# Changing side chains on a minibinder for a DUF2267 domain-containing protein

The target is a DUF2267 domain-containing protein: MSDPHLAVLDHAVQQTNLWLKNLGGLLHDDERHHAYSALRAVLHALRDRLPPESVVQLGAQFPLIVRGIYYEGWHLAGKPQRDRDVQSFLDHVARELPPNFPRDALGTTKAVFGLLWRELDPGETTKIIDLLPVPLKAWWPSAAAR

The starting minibinder: DEEEEEKLNKKLEKMFKQMMDLVELIVYLYKNGDDDILKYLIYTLKIYIVLFNYLLKKRKKIKDDDDDDDDDD

Here is the predicted structure of the unmutated complex.
């Protein structure tokens, strides 16, 4: 009989590795460390612009380890962030990326949004997208791009 | 209203269960010495504690608003 704790943890590791591999494909970059950095930076920028209830809703869809990446460093105070313009978002992403990251903040953001659209429930993800300012909505793969 | 409070109570119950499940996994990992994964679970648990308290305060606010609507003048 398998150890249920080990099975949960093995699944979390497997799902995290799959997400990073898939993100690498979207980034056109097979360095796993770059995919990790991109995921972390964009998830934090997105998270910080959501009201707390939506932060919980989105986080619940993530594999266990990705959820920890998502929640790292989050502070309830001052959320959602008041600066809702495009450049504020991209500045946030750029701040969290390592120096000399091989892809610009916008391209990195679009890749991570593409990953989220592929991996998460479309109905729940649409609810999150609807909370974003219109310019940020355009960075997601669109049902309208049919 | 009563539907909003019931939805919030369900969120609180679900979050509490998630917190307890996380504690079990954290204890398991601590006893078995894997630090790399452990930190991510701790990040999540810390935030669940904050969010649980936030939801508790929100539930109290709903009840306080209902009591204010029962004007006894």
């Amino acid at each position: 009989m398998s150890d249920p704790h080990l099975a949960v943890l093995d699944h979390a590791v497997q799902q995290t590795n799959l997400w990073l591999k898939n993100l690498g494909g979207l980034l056109h970059d097979d360095e796993r460390h770059h995919a990790y950095s991109a995921l972390r930076a964009v998830l934090h920028a997105l998270r910080d612009r959501l009201p707390p209830e939506s932060v919980v809703q989105l986080g619940a869809q993530f594999p266990l380890i990705v959820r920890g990446i998502y929640y790292e460093g989050w502070h309830l105070a001052g959320k959602p962030q008041r600066d809702r313009d495009v450049q504020s978002f991209l500045d946030h992403v750029a701040r969290e990326l390592p120096p000399n990251f091989p892809r610009d903040a916008l391209g990195t953001t679009k890749a991570v949004f593409g990953l989220l659209w592929r991996e998460l429930d479309p109905g729940e993800t649409t609810k999150i997208i609807d909370l974003l300012p219109v310019p940020l909505k355009a960075w997601w793969p669109s049902a309208a791009a049919r | 209203d009563e539907e909003e409070e019931e939805k919030l109570n369900k969120k609180l119950e679900k979050m509490f269960k998630q917190m307890m499940d996380l504690v079990e996994l954290i204890v398991y990992l601590y006893k078995n010495g894997d630090d790399d994964i452990l930190k991510y679970l701790i990040y999540t648990l810390k935030i669940y504690i904050v969010l649980f308290n936030y939801l508790l305060k929100k539930r109290k606010k709903i009840k306080d608003d209902d009591d204010d609507d029962d004007d006894d003048d």

Every structure and effect described here comes from a computer prediction of the interface, not from measurement.

## Y28I

Y28, on the binder's first helix, hydrogen-bonds to target D3 and rests against D3, H5 and L9. The first candidate replaces it with isoleucine.

The change is predicted to be neutral, so the starting design remains the parent, the best design so far and the basis for the next candidate. I28 reaches only target H5, while binder E24 gains a hydrogen bond to that histidine, which may offset the lost contacts.

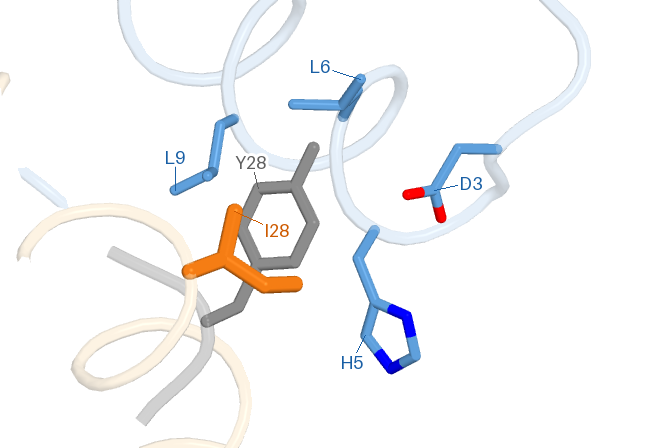
Y28I, with the old side chain in gray, the new one in orange, and target D3, H5, L6 and L9 in blue. These views use one predicted model apiece and draw its polar contacts as dashes; a bond that most other predictions lack is treated as absent in the text.

## Y28H

The same tyrosine, which touches target D3, H5 and L9, now becomes histidine, a smaller polar ring.

This is predicted to be tolerated, without a gain, and the parent stays. Like isoleucine, H28 touches only target H5. Together, the two candidates suggest that the hydrogen bond to D3 is dispensable.

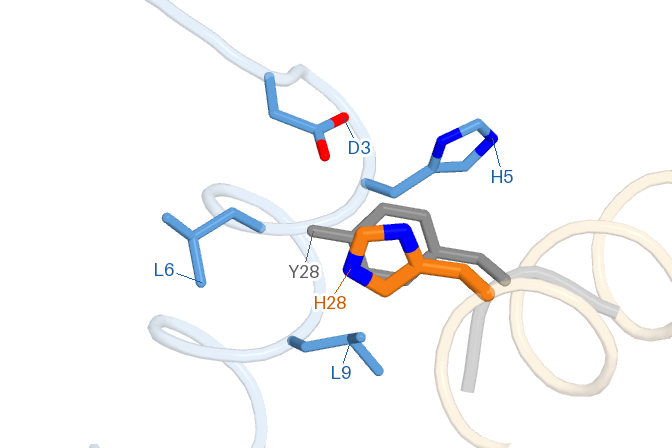
Y28H beside target D3, H5, L6 and L9.

## L25D/Y28K/L41I

Binder L25 lies against target H5, V8 and L9, next to the patch Y28 covers, and L41 on the second helix touches target L64. This candidate puts charges at 25 and 28 and isoleucine at 41.

The result is a large predicted loss, and the changes are dropped. The binder cannot be placed reliably, so there are no new contacts to read. Aspartate at 25 is a plausible cause, because stripping water from a charge to set it against hydrophobic residues is costly, but its effect is not isolated.

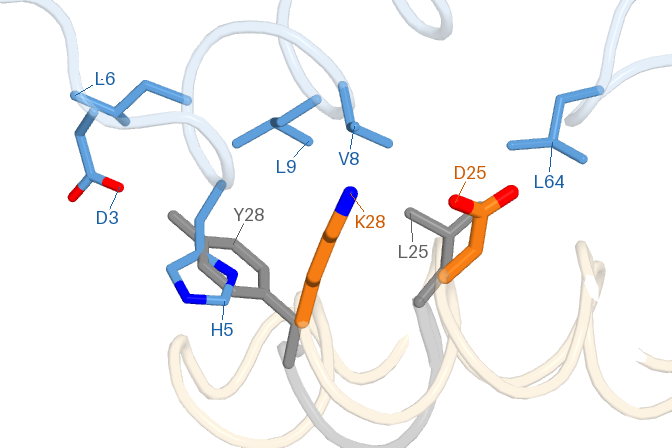
Y28K and L25D with target D3, H5, L6, V8, L9 and L64.

## Y43T

On the binder's second helix, Y43 lies over target G68 and E72. Threonine keeps a hydroxyl group but has no ring.

The candidate is a poorer predicted binder than the parent and is set aside. T43 touches target Y71 and E72 but leaves G68. Elsewhere, binder L51 gains target P52 and binder L41 loses target L64. Glycine has no side chain and leaves room for a broad ring to lie close to the helix, a space threonine is probably too short to fill.

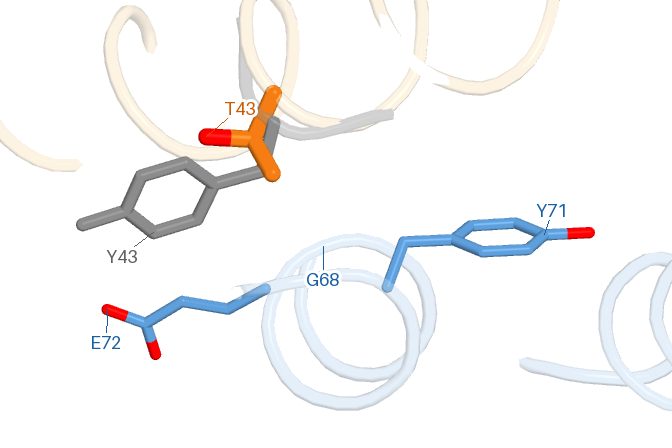
Y43T with target G68, Y71 and E72.

## E24P

Binder E24, in the first helix, only grazes target H5. Here it becomes proline.

The computed effect is neutral, and the change is not kept. P24 rests against H5, and binder L51 picks up target P52. Proline usually strains a helix because it lacks a backbone NH to donate a hydrogen bond, so the absence of a predicted penalty should not be generalized.

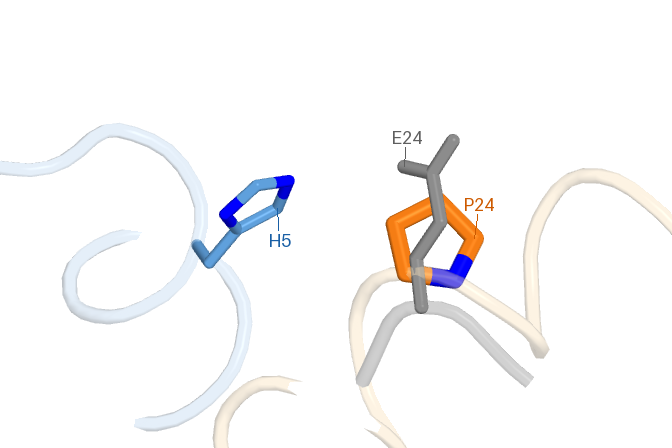
E24P next to target H5.

## I47T

I47, in the binder's second helix, sits against the rings of target Y71 and W74. Threonine is likewise branched near the backbone, but is smaller and more polar.

This change is predicted to be beneficial, and the candidate becomes the parent. T47 touches the same rings, so the contacts alone do not explain the gain. A smaller side chain may fit between them more comfortably.

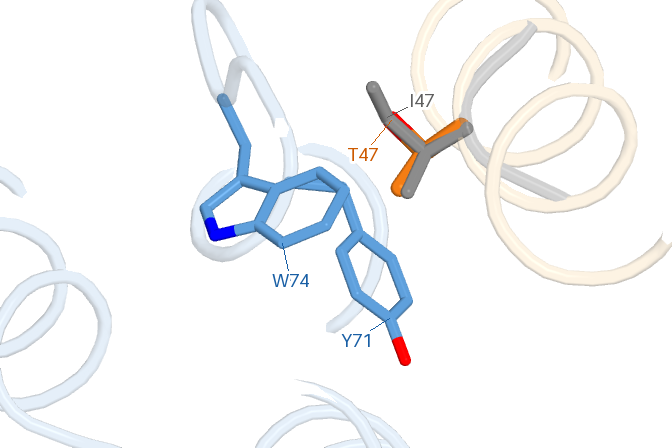
I47T with target Y71 and W74.

## Q18Y

In the parent, which now carries T47, Q18 on the first helix has no lasting contact with the target. This candidate gives it a tyrosine ring.

Predicted binding is essentially unchanged, and Q18 stays. Y18 reaches target R67, while binder K11, L51 and K58 gain packing against target V56, Y71 and E53, respectively. Extra contacts do not necessarily make a better design.

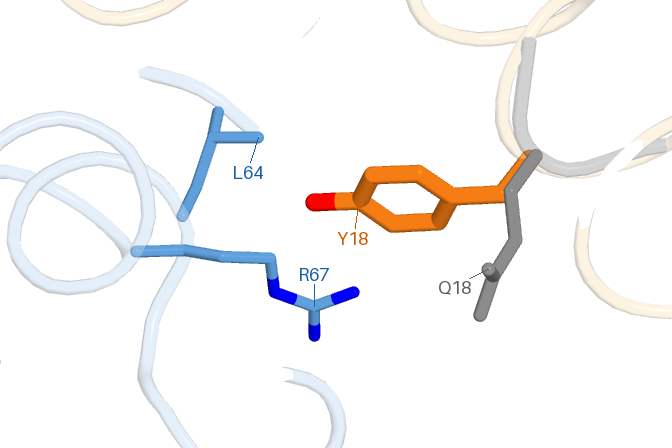
Q18Y with target L64 and R67.

## Y28V/Y40E/Y48D

Three binder tyrosines change together. Y28 covers target D3, H5 and L9; Y40 hydrogen-bonds to target Y36 and nestles among Y36, I65, G68 and I69; and Y48 hydrogen-bonds to target R67 and leans on Y71.

The combination is computed to be strongly unfavorable and is discarded. No dependable arrangement of the complex emerges. Since position 28 has tolerated other residues, suspicion falls on 40 and 48, where short acids replace rings that covered nonpolar surface, though their effects cannot be separated.

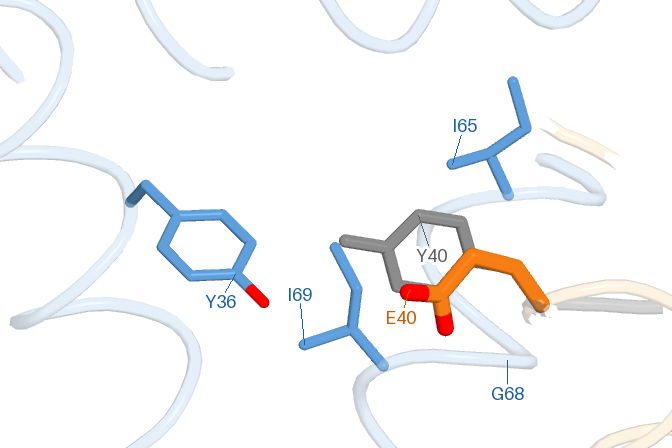
Y40E with target Y36, I65, G68 and I69.

## L25E/I37V/Y40Q

Binder L25 meets target H5, V8 and L9, I37 touches target V13 and I65, and Y40 occupies the neighboring site by target Y36. They become glutamate, valine and glutamine, respectively.

This is a much poorer predicted binder, with an uncertain position on the target, and the parent stands. Each change reduces the hydrophobic surface on offer, which probably matters along this largely nonpolar stretch of the target.

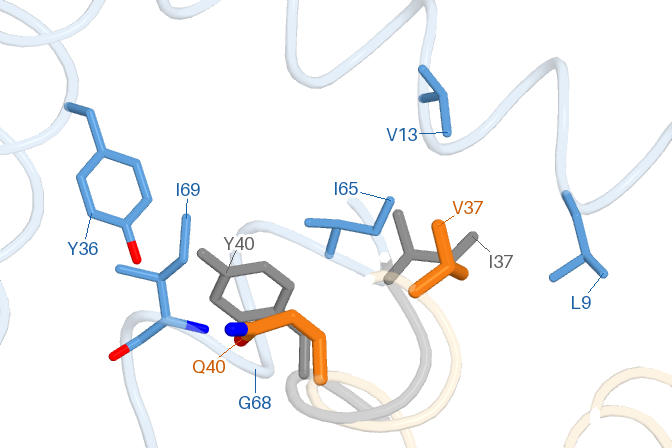
Y40Q and I37V with target L9, V13, Y36, I65, G68 and I69.

## Y43S

Binder Y43, the ring over target G68 and E72, is cut back to serine.

The change is predicted to be severely damaging and is not carried forward. S43 only brushes target G68, Y71 and E72, although binder K58 gains packing against target E53. Serine is smaller than threonine and brings the larger predicted loss, albeit in a different parent. Both results suggest that this position needs bulk, and that a hydroxyl alone is not enough.

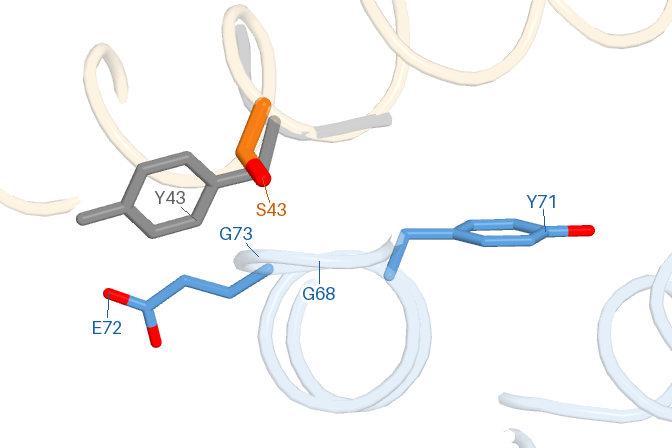
Y43S with target G68, Y71, E72 and G73.

## Q18V

Binder Q18, which has no regular partner on the target, becomes valine.

The prediction is neutral, leaving the parent in place. V18 makes only glancing contact with target R67, and binder Y48 loses its hydrogen bond to that arginine. Neither position 18 nor this bond appears to contribute much.

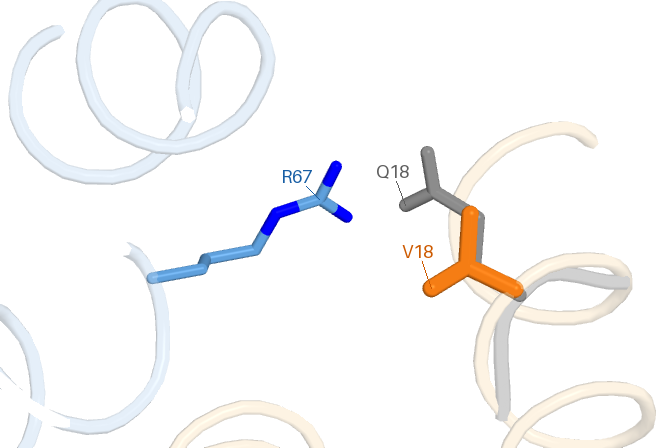
Q18V near target R67.

## I37K/Y43F/Y54R

These changes run along the binder's second helix. In the parent, I37 touches target V13 and I65, Y43 covers target G68 and E72, and Y54 lies against target P52 and L76.

A large predicted loss rules the candidate out, and its placement is too uncertain to show contacts. Phenylalanine preserves the ring at 43, so the likelier causes are the positive charges introduced at the hydrophobic sites of 37 and 54. None of the three changes is tested alone, however.

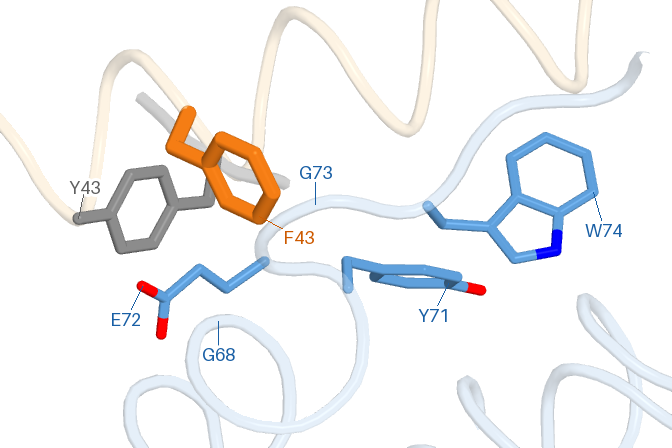
Y43F, laid onto the parent's pose, with target G68, Y71, E72, G73 and W74.

## L25N/Y43Q/Y48M

Amide side chains replace binder L25, by target H5, V8 and L9, and binder Y43, over target G68 and E72. Methionine replaces binder Y48, the partner of target R67 and Y71.

Together they are predicted to be highly deleterious, and the parent is retained. N25 hydrogen-bonds to H5 but gives up the leucine's packing, Q43 scarcely reaches E72, and M48 keeps only Y71. Binder Y28 loses its bond to target D3, and binder I37 and Y40 lose target V13 and I65, respectively. New packing by binder L51 on target Y71 and K58 on target E53 apparently cannot make up for this widespread loosening.

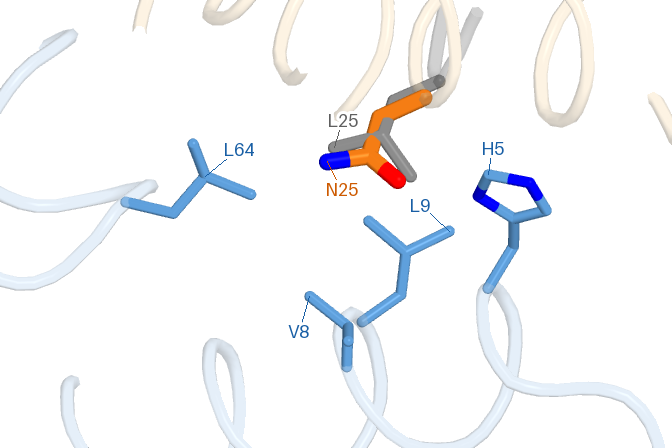
L25N with target H5, V8, L9 and L64.

## K11L/L41F/L51I

Binder K11, on the first helix, skims target E53. On the second helix, L41 touches target L64, and L51 sits against target V56 and W74. All three replacements are hydrophobic.

The set is predicted to be advantageous and gives the new parent. L11 lies against target E53 and V56, F41 spans target L9, L64 and I65, and I51 keeps V56 and W74. Binder L55 gains target E53, while binder I37 loses target V13 and binder Y48 loses its hydrogen bond to target R67. Fuller nonpolar coverage is a reasonable explanation, but no single change can take the credit.

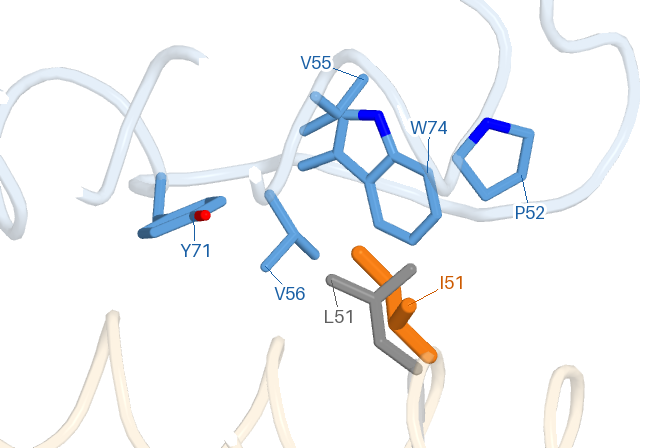
L51I with target P52, V55, V56, Y71 and W74.

## K39P

K39 lies in the new parent's second helix and makes no persistent contact with the target. This candidate substitutes proline.

The change is predicted to be tolerated but offers no gain, so K39 remains. P39 does not engage the target either, and any cost to the helix is not apparent in the outcome.

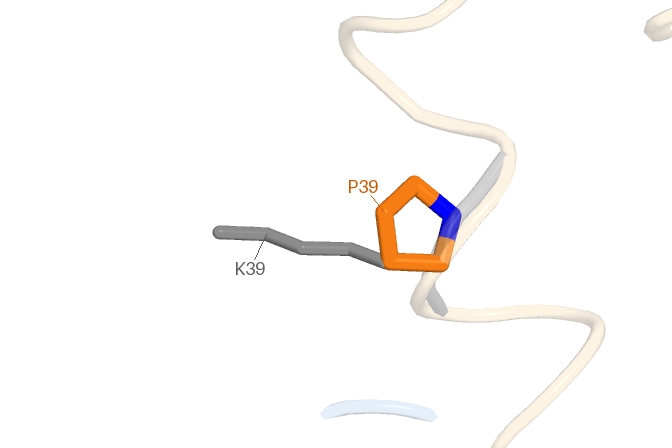
K39P, with no target residue near enough to draw.

## N32Q

Binder N32, on the first helix, also lacks a consistent target partner. Glutamine lengthens it by one methylene group.

The computed effect is neutral, and the parent is unchanged. Q32 finds no steady partner, as might be expected of a conservative change outside the contact surface.

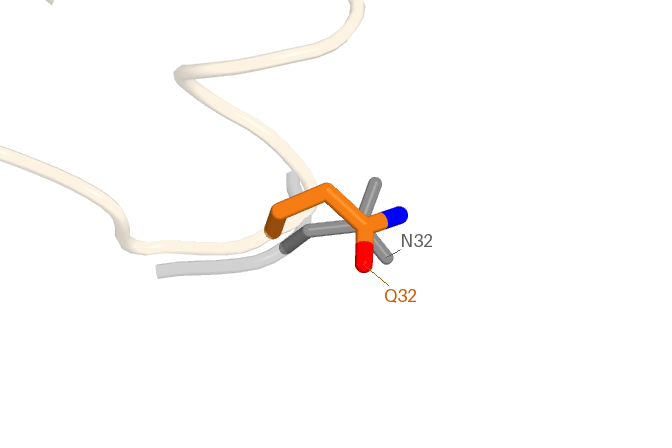
N32Q, with no target residue within drawing distance.

## What this target wants from a binder

The best design carries K11L/L41F/I47T/L51I. It is a better predicted binder than the start, and its interface is modelled with confidence.

Its sequence: DEEEEEKLNKLLEKMFKQMMDLVELIVYLYKNGDDDILKYFIYTLKTYIVIFNYLLKKRKKIKDDDDDDDDDD

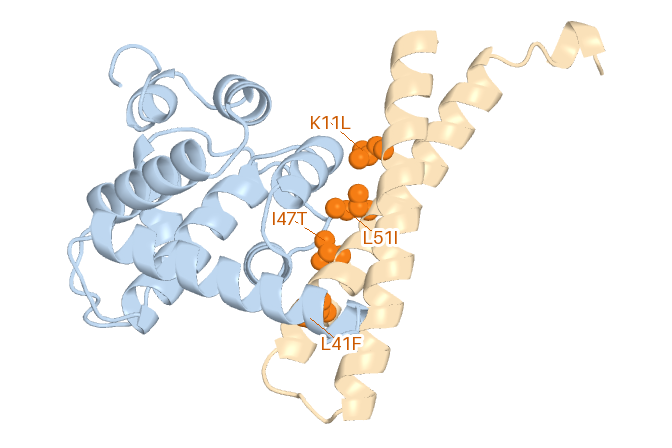
The final complex, with the target in pale blue, the binder in pale orange and the side chains of K11L/L41F/I47T/L51I as orange spheres.

The predictions favor a largely hydrophobic, aromatic face centered on the binder's second helix. The clearest single-change evidence supports a large ring at 43, over target G68 and E72, and threonine rather than isoleucine at 47, against target Y71 and W74. Leucine at 11, phenylalanine at 41 and isoleucine at 51 are favored as a set.

With less certainty, because they were only changed in groups, the predictions favor keeping aliphatic residues at 25 and 37, facing target V8, L9 and I65. The same holds for the tyrosines at 40, by target Y36 and I69, at 48, by target Y71, and at 54, by target P52 and L76.

Binder positions 18, 24, 28, 32 and 39 tolerate the single changes tried, and the hydrogen bonds to target D3 and R67 appear optional. The predictions argue against a small residue at 43, and against exchanging several of the large packing residues for charged or small polar ones.